Designing a minibinder for a DUF1884 protein

A surface that mixes hydrophobic side chains, exposed backbone and charged groups poses a chemical problem: a binder must cover the greasy parts while finding partners for the polar groups it cuts off from water. The site on this target, a DUF1884 domain-containing protein from Thermococcaceae, was such a surface. None of these binders was made or assayed, and all structures and outcomes were computed.

Target sequence: MSNKNNVSLHIIDLLTSTISELKEEGFEPDLILVGPEFKKYLSEEMIGMLKMKVYYIEELGSDAIIADSKYLGQLKKASKRISIEPLLKELEWEKVLKELPEIKEELE

Starting minibinder, 71 residues: QAARRLEFPDLPMFVAFAFEGESPDELLERALREARAEAPRYPDRRPRLTRPDGGDGPPAIVVKYEPRPPQ

Predicted starting complex, target first:
Amino acid sequence: MSNKNNVSLHIIDLLTSTISELKEEGFEPDLILVGPEFKKYLSEEMIGMLKMKVYYIEELGSDAIIADSKYLGQLKKASKRISIEPLLKELEWEKVLKELPEIKEELE
Amino acid sequence: QAARRLEFPDLPMFVAFAFEGESPDELLERALREARAEAPRYPDRRPRLTRPDGGDGPPAIVVKYEPRPPQ
């Protein structure tokens, strides 16, 4: 199983959790703005499943924004900004911990 | 009327989205007007208007306020 497939599963969880949070707050998210680093982990299949209007915004980098377009410009809580960076760092840290048990024994 | 745009507190930019029924020319004219209205927030920058890459959503224009080029 490739590292990219593991990240994609976590991205699906992140996206669906964010959408659920917005729905619980009374919104109907219908837009996603995607940075180029975040885009690397989005498949066309995932985008199709979300049924959202998609925009690619260079300045977002590793971030994406999920929003309810009905309330854009009126309520800041109608959008949520998320990032791939914490997920990538978590997976990288897990790899380091698995590969360096002897370093762990040498540290005080 | 409420502006249909997304602002970014940490970036000197906004994204203007077309209203329902707004043509691309109408959106561009409005985005230019809004870019001029917001310009005083960034006195040392110049607005640059571009279109988002590759999306399949309704028309949108990115307005970025970039540093002025050196002389």

In the starting model, the binder's L6, F8 and F17 rested on a hydrophobic patch formed by the target's L31, L33, Y55, L60, I65 and L72. The binder loop from P52 to P58 ran alongside target residues K53 to I57, and binder D10 and K64 made salt bridges with target R81 and E59, respectively. Each candidate altered the binder and was compared with the current lead, the best design up to that point.

After V15K/F17Y, the predicted affinity for the target was lower, and the starting design remained the lead. Both positions lay on the binder's second strand, where V15 had grazed target L33 and I57, and F17 had packed against target L31, L33, Y55 and L72. The candidate could not be placed reliably. A charge or a hydroxyl could be costly on so nonpolar a surface, but the two effects could not be separated.

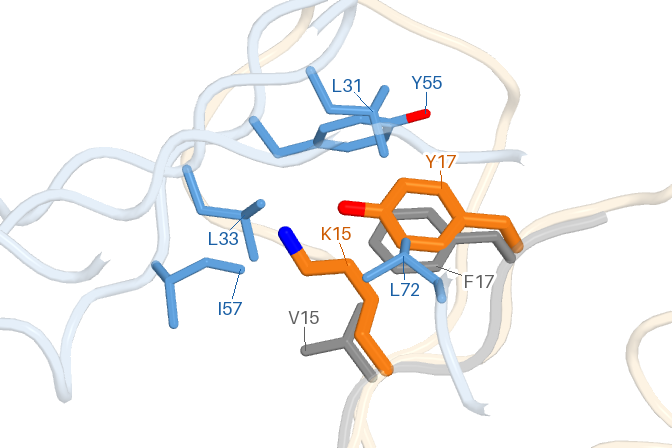
V15K/F17Y laid onto the earlier pose near target L31, L33, Y55, I57 and L72, with old side chains gray, new ones orange and target residues blue. Dashes in these pictures mark polar contacts in a single prediction; the text follows the consensus of the predictions, so the two can differ.

Swapped into the current lead, G55M did not appreciably alter predicted binding and was not kept. The loop glycine had only brushed target V54, Y55 and Y56. Methionine made a backbone hydrogen bond with target V54, while the side chain of binder D56 lost its bond to that residue, so the gain and loss may have cancelled.

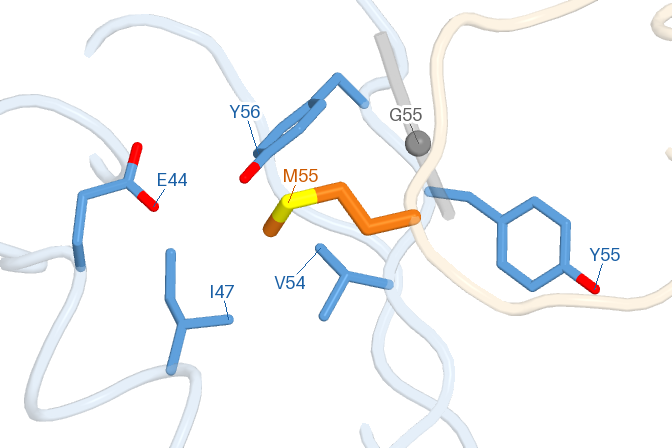
G55M near target V54, Y55 and Y56.

The computation for E29A gave tighter binding, and this candidate became the lead. The position lay in the binder's first helix, where neither residue made steady contact with the target. Contacts therefore did not explain the gain, although alanine's preference for helices may have steadied the fold.

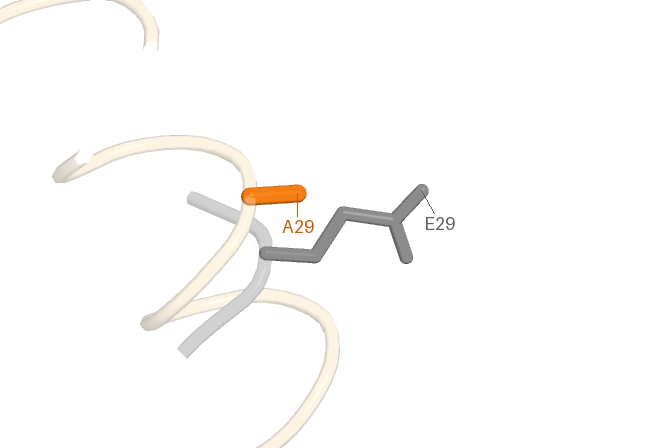
E29A, with no target residue close enough to be drawn.

Within the binder's contact loop, P52I/G54L strongly disfavored predicted binding and was discarded. P52 had packed against target Y55 and I57, and G54 had lightly touched target V54 and Y56. No dependable pose emerged. Proline restricts a backbone and glycine permits unusual turns, so either replacement might have disturbed the loop's shape.

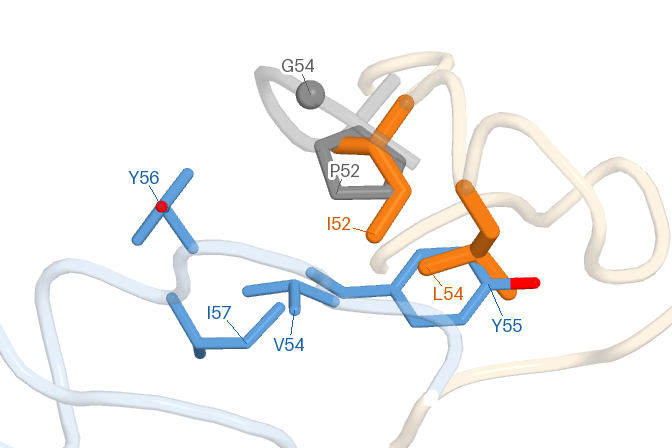
P52I/G54L laid onto the earlier pose near target V54, Y55, Y56 and I57.

With A3E, affinity was expected to decrease, so the lead stood. A3, in the binder's N-terminal loop, had made only glancing contact with target L72 and G73, and the glutamate version had no reliable placement. A charge beside the leucine may have been unwelcome, but so faint a contact explained little.

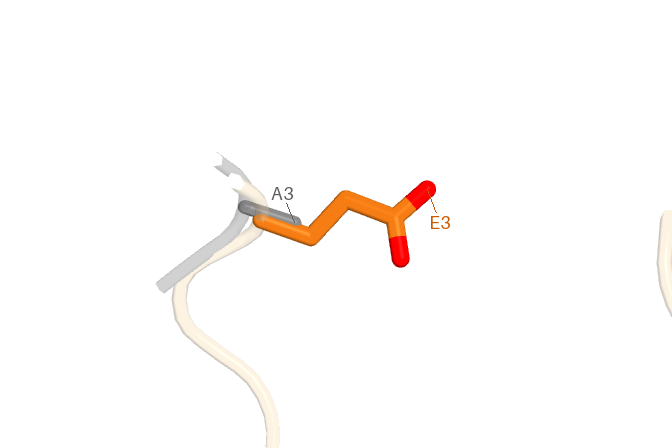
A3E, shown without any target residue.

The predicted binding outcome for D53A was a gain, and it joined E29A in the lead. In the contact loop, aspartate had packed against target Y56 and shared a backbone hydrogen bond with it. Alanine kept both interactions and also packed against target E58. Removing a negative charge near that glutamate plausibly relieved repulsion.

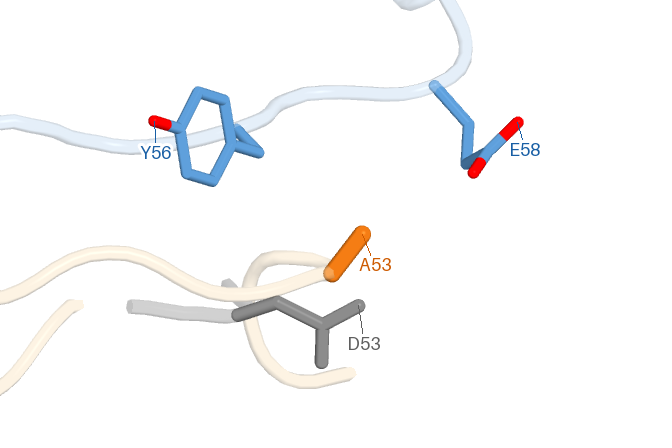
D53A beside target Y56 and E58.

After D56G, the modelled affinity was lower, and the change was dropped. This loop aspartate had packed against target V54 and bonded to its backbone through both main chain and side chain. Glycine merely brushed target K53. Binder G55 picked up a backbone bond to target V54, but binder R5 and G54 lost theirs to target G73 and Y56, and binder A53 left target E58. The aspartate seemed to hold the loop in register.

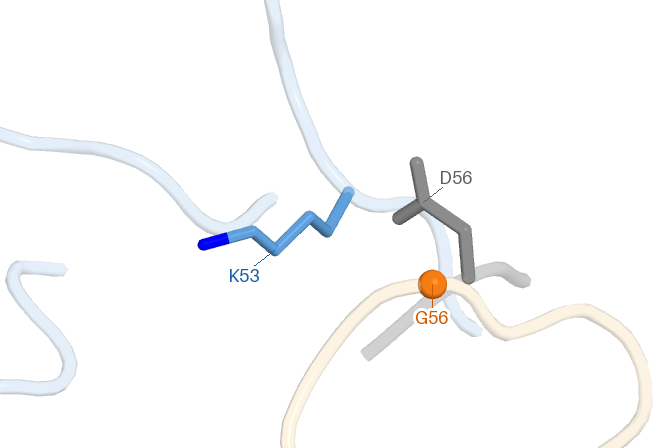
D56G near target K53, with the old binder laid onto the new pose.

Introduced into the current lead, F17Y/A53L severely impaired predicted binding and was rejected. F17 had been packed against target L33, Y55 and L72, and A53 against target Y56 and E58. The new pose was too uncertain to interpret. Tyrosine at 17 had now appeared in two weaker candidates, which cast suspicion on its hydroxyl, but it was never tried alone, and leucine might have crowded the loop.

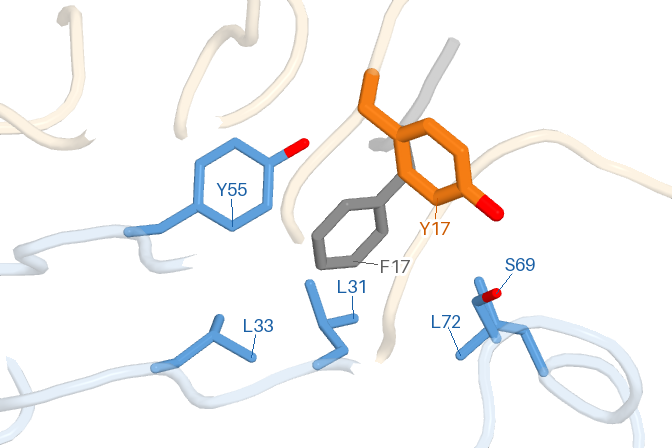
F17Y near target L31, L33, Y55, S69 and L72.

For F8Y/V62K, the computed result was much weaker binding, leaving the lead unchanged. On the binder's first strand, F8 had packed against target L60 and I65. Tyrosine kept I65 but gave up L60, contacting target R81 and hydrogen bonding to target S79. On the fourth strand, V62 had grazed target I57 and E59, whereas lysine packed against both and formed a salt bridge with E59.

Binder G55 also gained a backbone bond to target V54, but binder R5, L6 and A53 lost contacts with target G73, I65 and E58, respectively. The new polar bonds apparently did not repay the disturbed packing and the cost of shedding water, though neither change could be blamed individually.

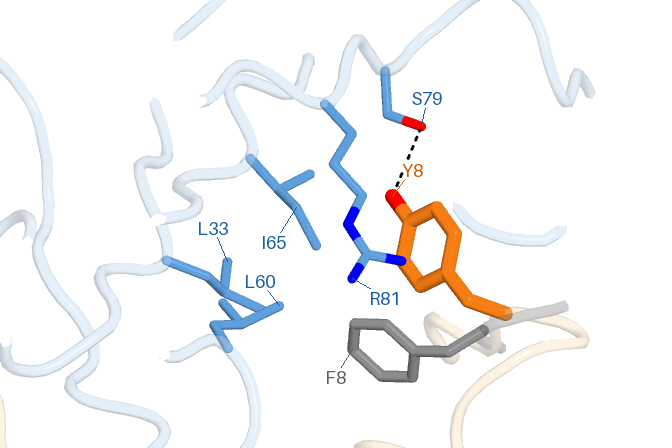
F8Y among target L33, L60, I65, S79 and R81.

At the binding surface, M13I/P52K had a roughly neutral influence on predicted binding and was not adopted. Isoleucine on the second strand packed against target E59, as methionine had. Lysine in the loop kept proline's contact with target I57 and traded packing on target Y55 for a hydrogen bond to the backbone of target Y56. Binder R4 gained a backbone bond to target L72, while binder A53 lost its hold on target Y56 and binder L6 left target I65. Proline was evidently not indispensable, at least in this pairing.

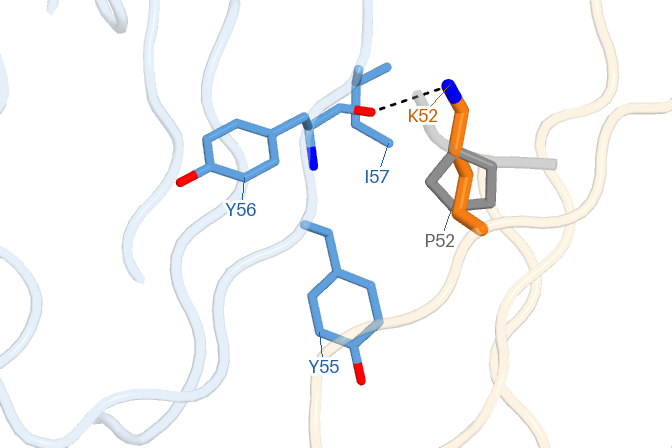
P52K near target Y55, Y56 and I57.

In the case of D10E, affinity was predicted to fall, and aspartate was retained. D10, in a binder loop, had formed a salt bridge with target R81. Glutamate made no steady contact, and binder L6 lost its packing on target I65. The charge was unchanged, so the extra methylene probably put the carboxylate in the wrong place.

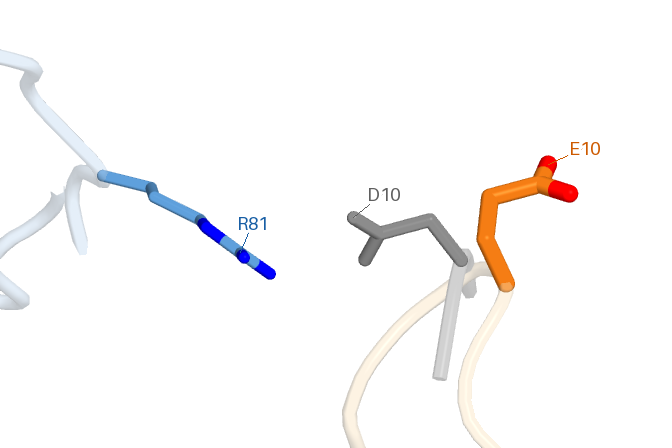
D10E near target R81.

Against the current lead, the modelled outcome for R4W was a large loss, and it was set aside. Arginine in the N-terminal loop had hydrogen bonded to the backbone of target S69. Tryptophan packed against target L72 instead, while binder R5 lost its backbone bond to target G73 and binder A53 its contact with target E58. The rigid ring seemed a poor substitute for a long, flexible hydrogen bond donor.

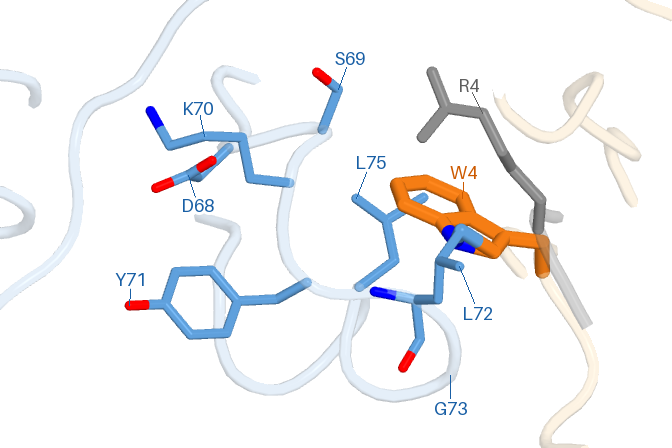
R4W near target S69, L72 and G73.

After F8K, the predicted affinity was far lower, so phenylalanine stayed. Its ring had rested on target L60 and I65, and the lysine version yielded no trustworthy pose. Lysine would bring a charge onto those hydrophobic residues, close to the positive target R81. Together with the tyrosine candidate, this suggested that position 8 preferred a wholly nonpolar side chain.

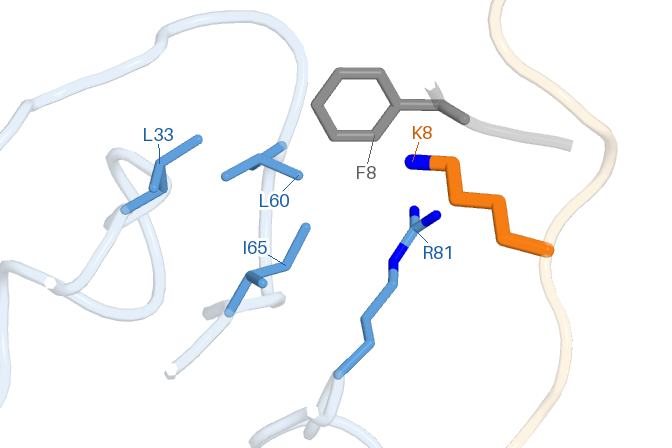
F8K laid onto the earlier pose near target L33, L60, I65 and R81.

Placed in the current lead, A2V/P58L impaired predicted binding and was not carried forward. Both loop positions gained contacts: valine packed against target Q74, which alanine had grazed, and leucine added packing on target Y55 to proline's contact with target K53 and backbone bond to Y55. Binder R4 and G55 also gained contacts with target S69 and V54. However, binder P52, A53 and G54 lost interactions with target I57, E58 and Y56, respectively. The loop may have shifted without P58, although A2V was not ruled out.

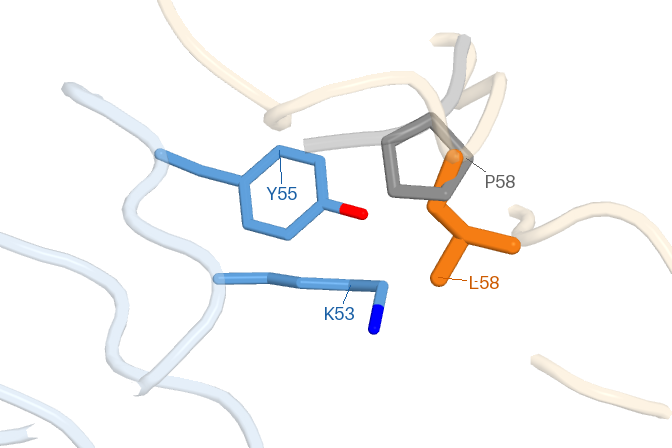
P58L beside target K53 and Y55.

The calculation for A53H gave much weaker binding, and alanine remained. Histidine preserved the backbone bond with target Y56 but lost alanine's packing against target Y56 and E58. Since alanine had also outperformed aspartate, and leucine had featured in a much weaker pair, this position appeared to suit a small, uncharged residue.

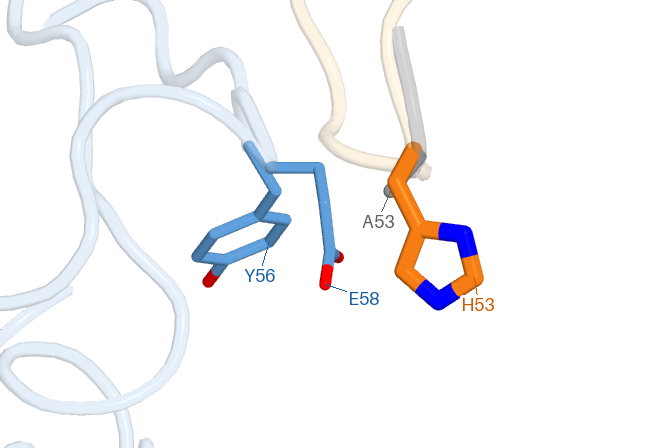
A53H beside target Y56 and E58.

In the contact loop, D56Q strongly disfavored modelled binding and was rejected. Aspartate's packing and hydrogen bonds had centered on target V54, whereas the glutamine candidate could not be positioned with confidence. With glycine lacking a side chain and glutamine being longer and neutral, the likely preference was for a short carboxylate that could reach the target backbone.

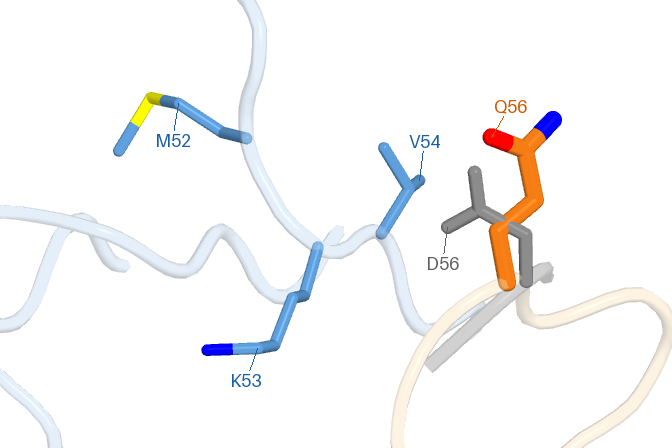
D56Q near target M52, K53 and V54.

With P12I/I61V, affinity was expected to increase greatly, and this candidate became the lead. Neither position, on the binder's second and fourth strands, steadily touched the target before or after. Yet binder F8 gained packing on target L33 and binder V62 on target I57, while binder L6 left target I65 and binder K64 lost its salt bridge with target E59. Isoleucine and valine both suit strands, so the sheet may have settled into a better shape, but the credit belonged to the pair.

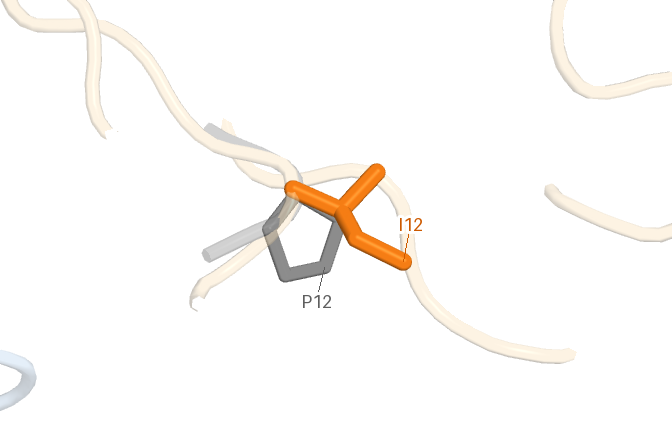
P12I, with no target residue close enough to be drawn.

The best design overall carried P12I/E29A/D53A/I61V. It was predicted to bind far better than the start, with a confidently modelled interface.

Final sequence: QAARRLEFPDLIMFVAFAFEGESPDELLARALREARAEAPRYPDRRPRLTRPAGGDGPPAVVVKYEPRPPQ

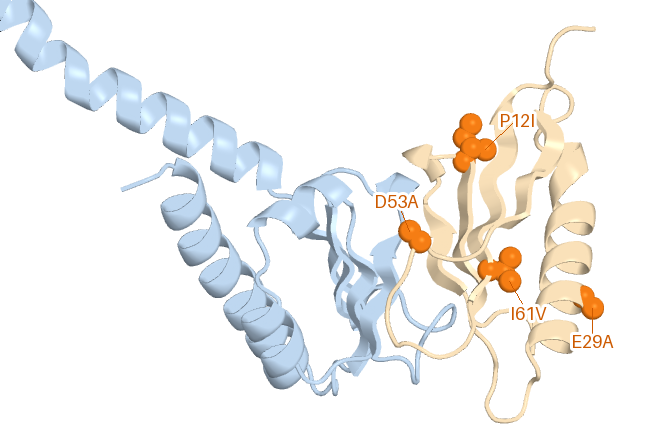
The final complex, with the target pale blue, the binder pale orange and side chains that differ from the start as orange spheres.

For this target, the predictions favored nonpolar side chains at binder positions 6, 8 and 17, covering target L31, L33, Y55, L60, I65 and L72, with A60 and V62 extending the packing across target Y55 and I57. They favored a loop that paired with the backbone of target V54 to Y56, with a small, neutral residue at 53 and aspartate at 56. At the edges, they favored arginine at 4 for the backbone of target S69 and aspartate at 10 for target R81. Away from the target, they favored residues suited to the binder's own helix and strands.

The changes to avoid, on these predictions, were a charge at position 8, bulk at 53, tryptophan at 4, and altered side-chain length at 10 or 56. Tyrosine at 8 or 17 and lysine at 15 or 62 also looked unfavorable, although each was tried only alongside another change.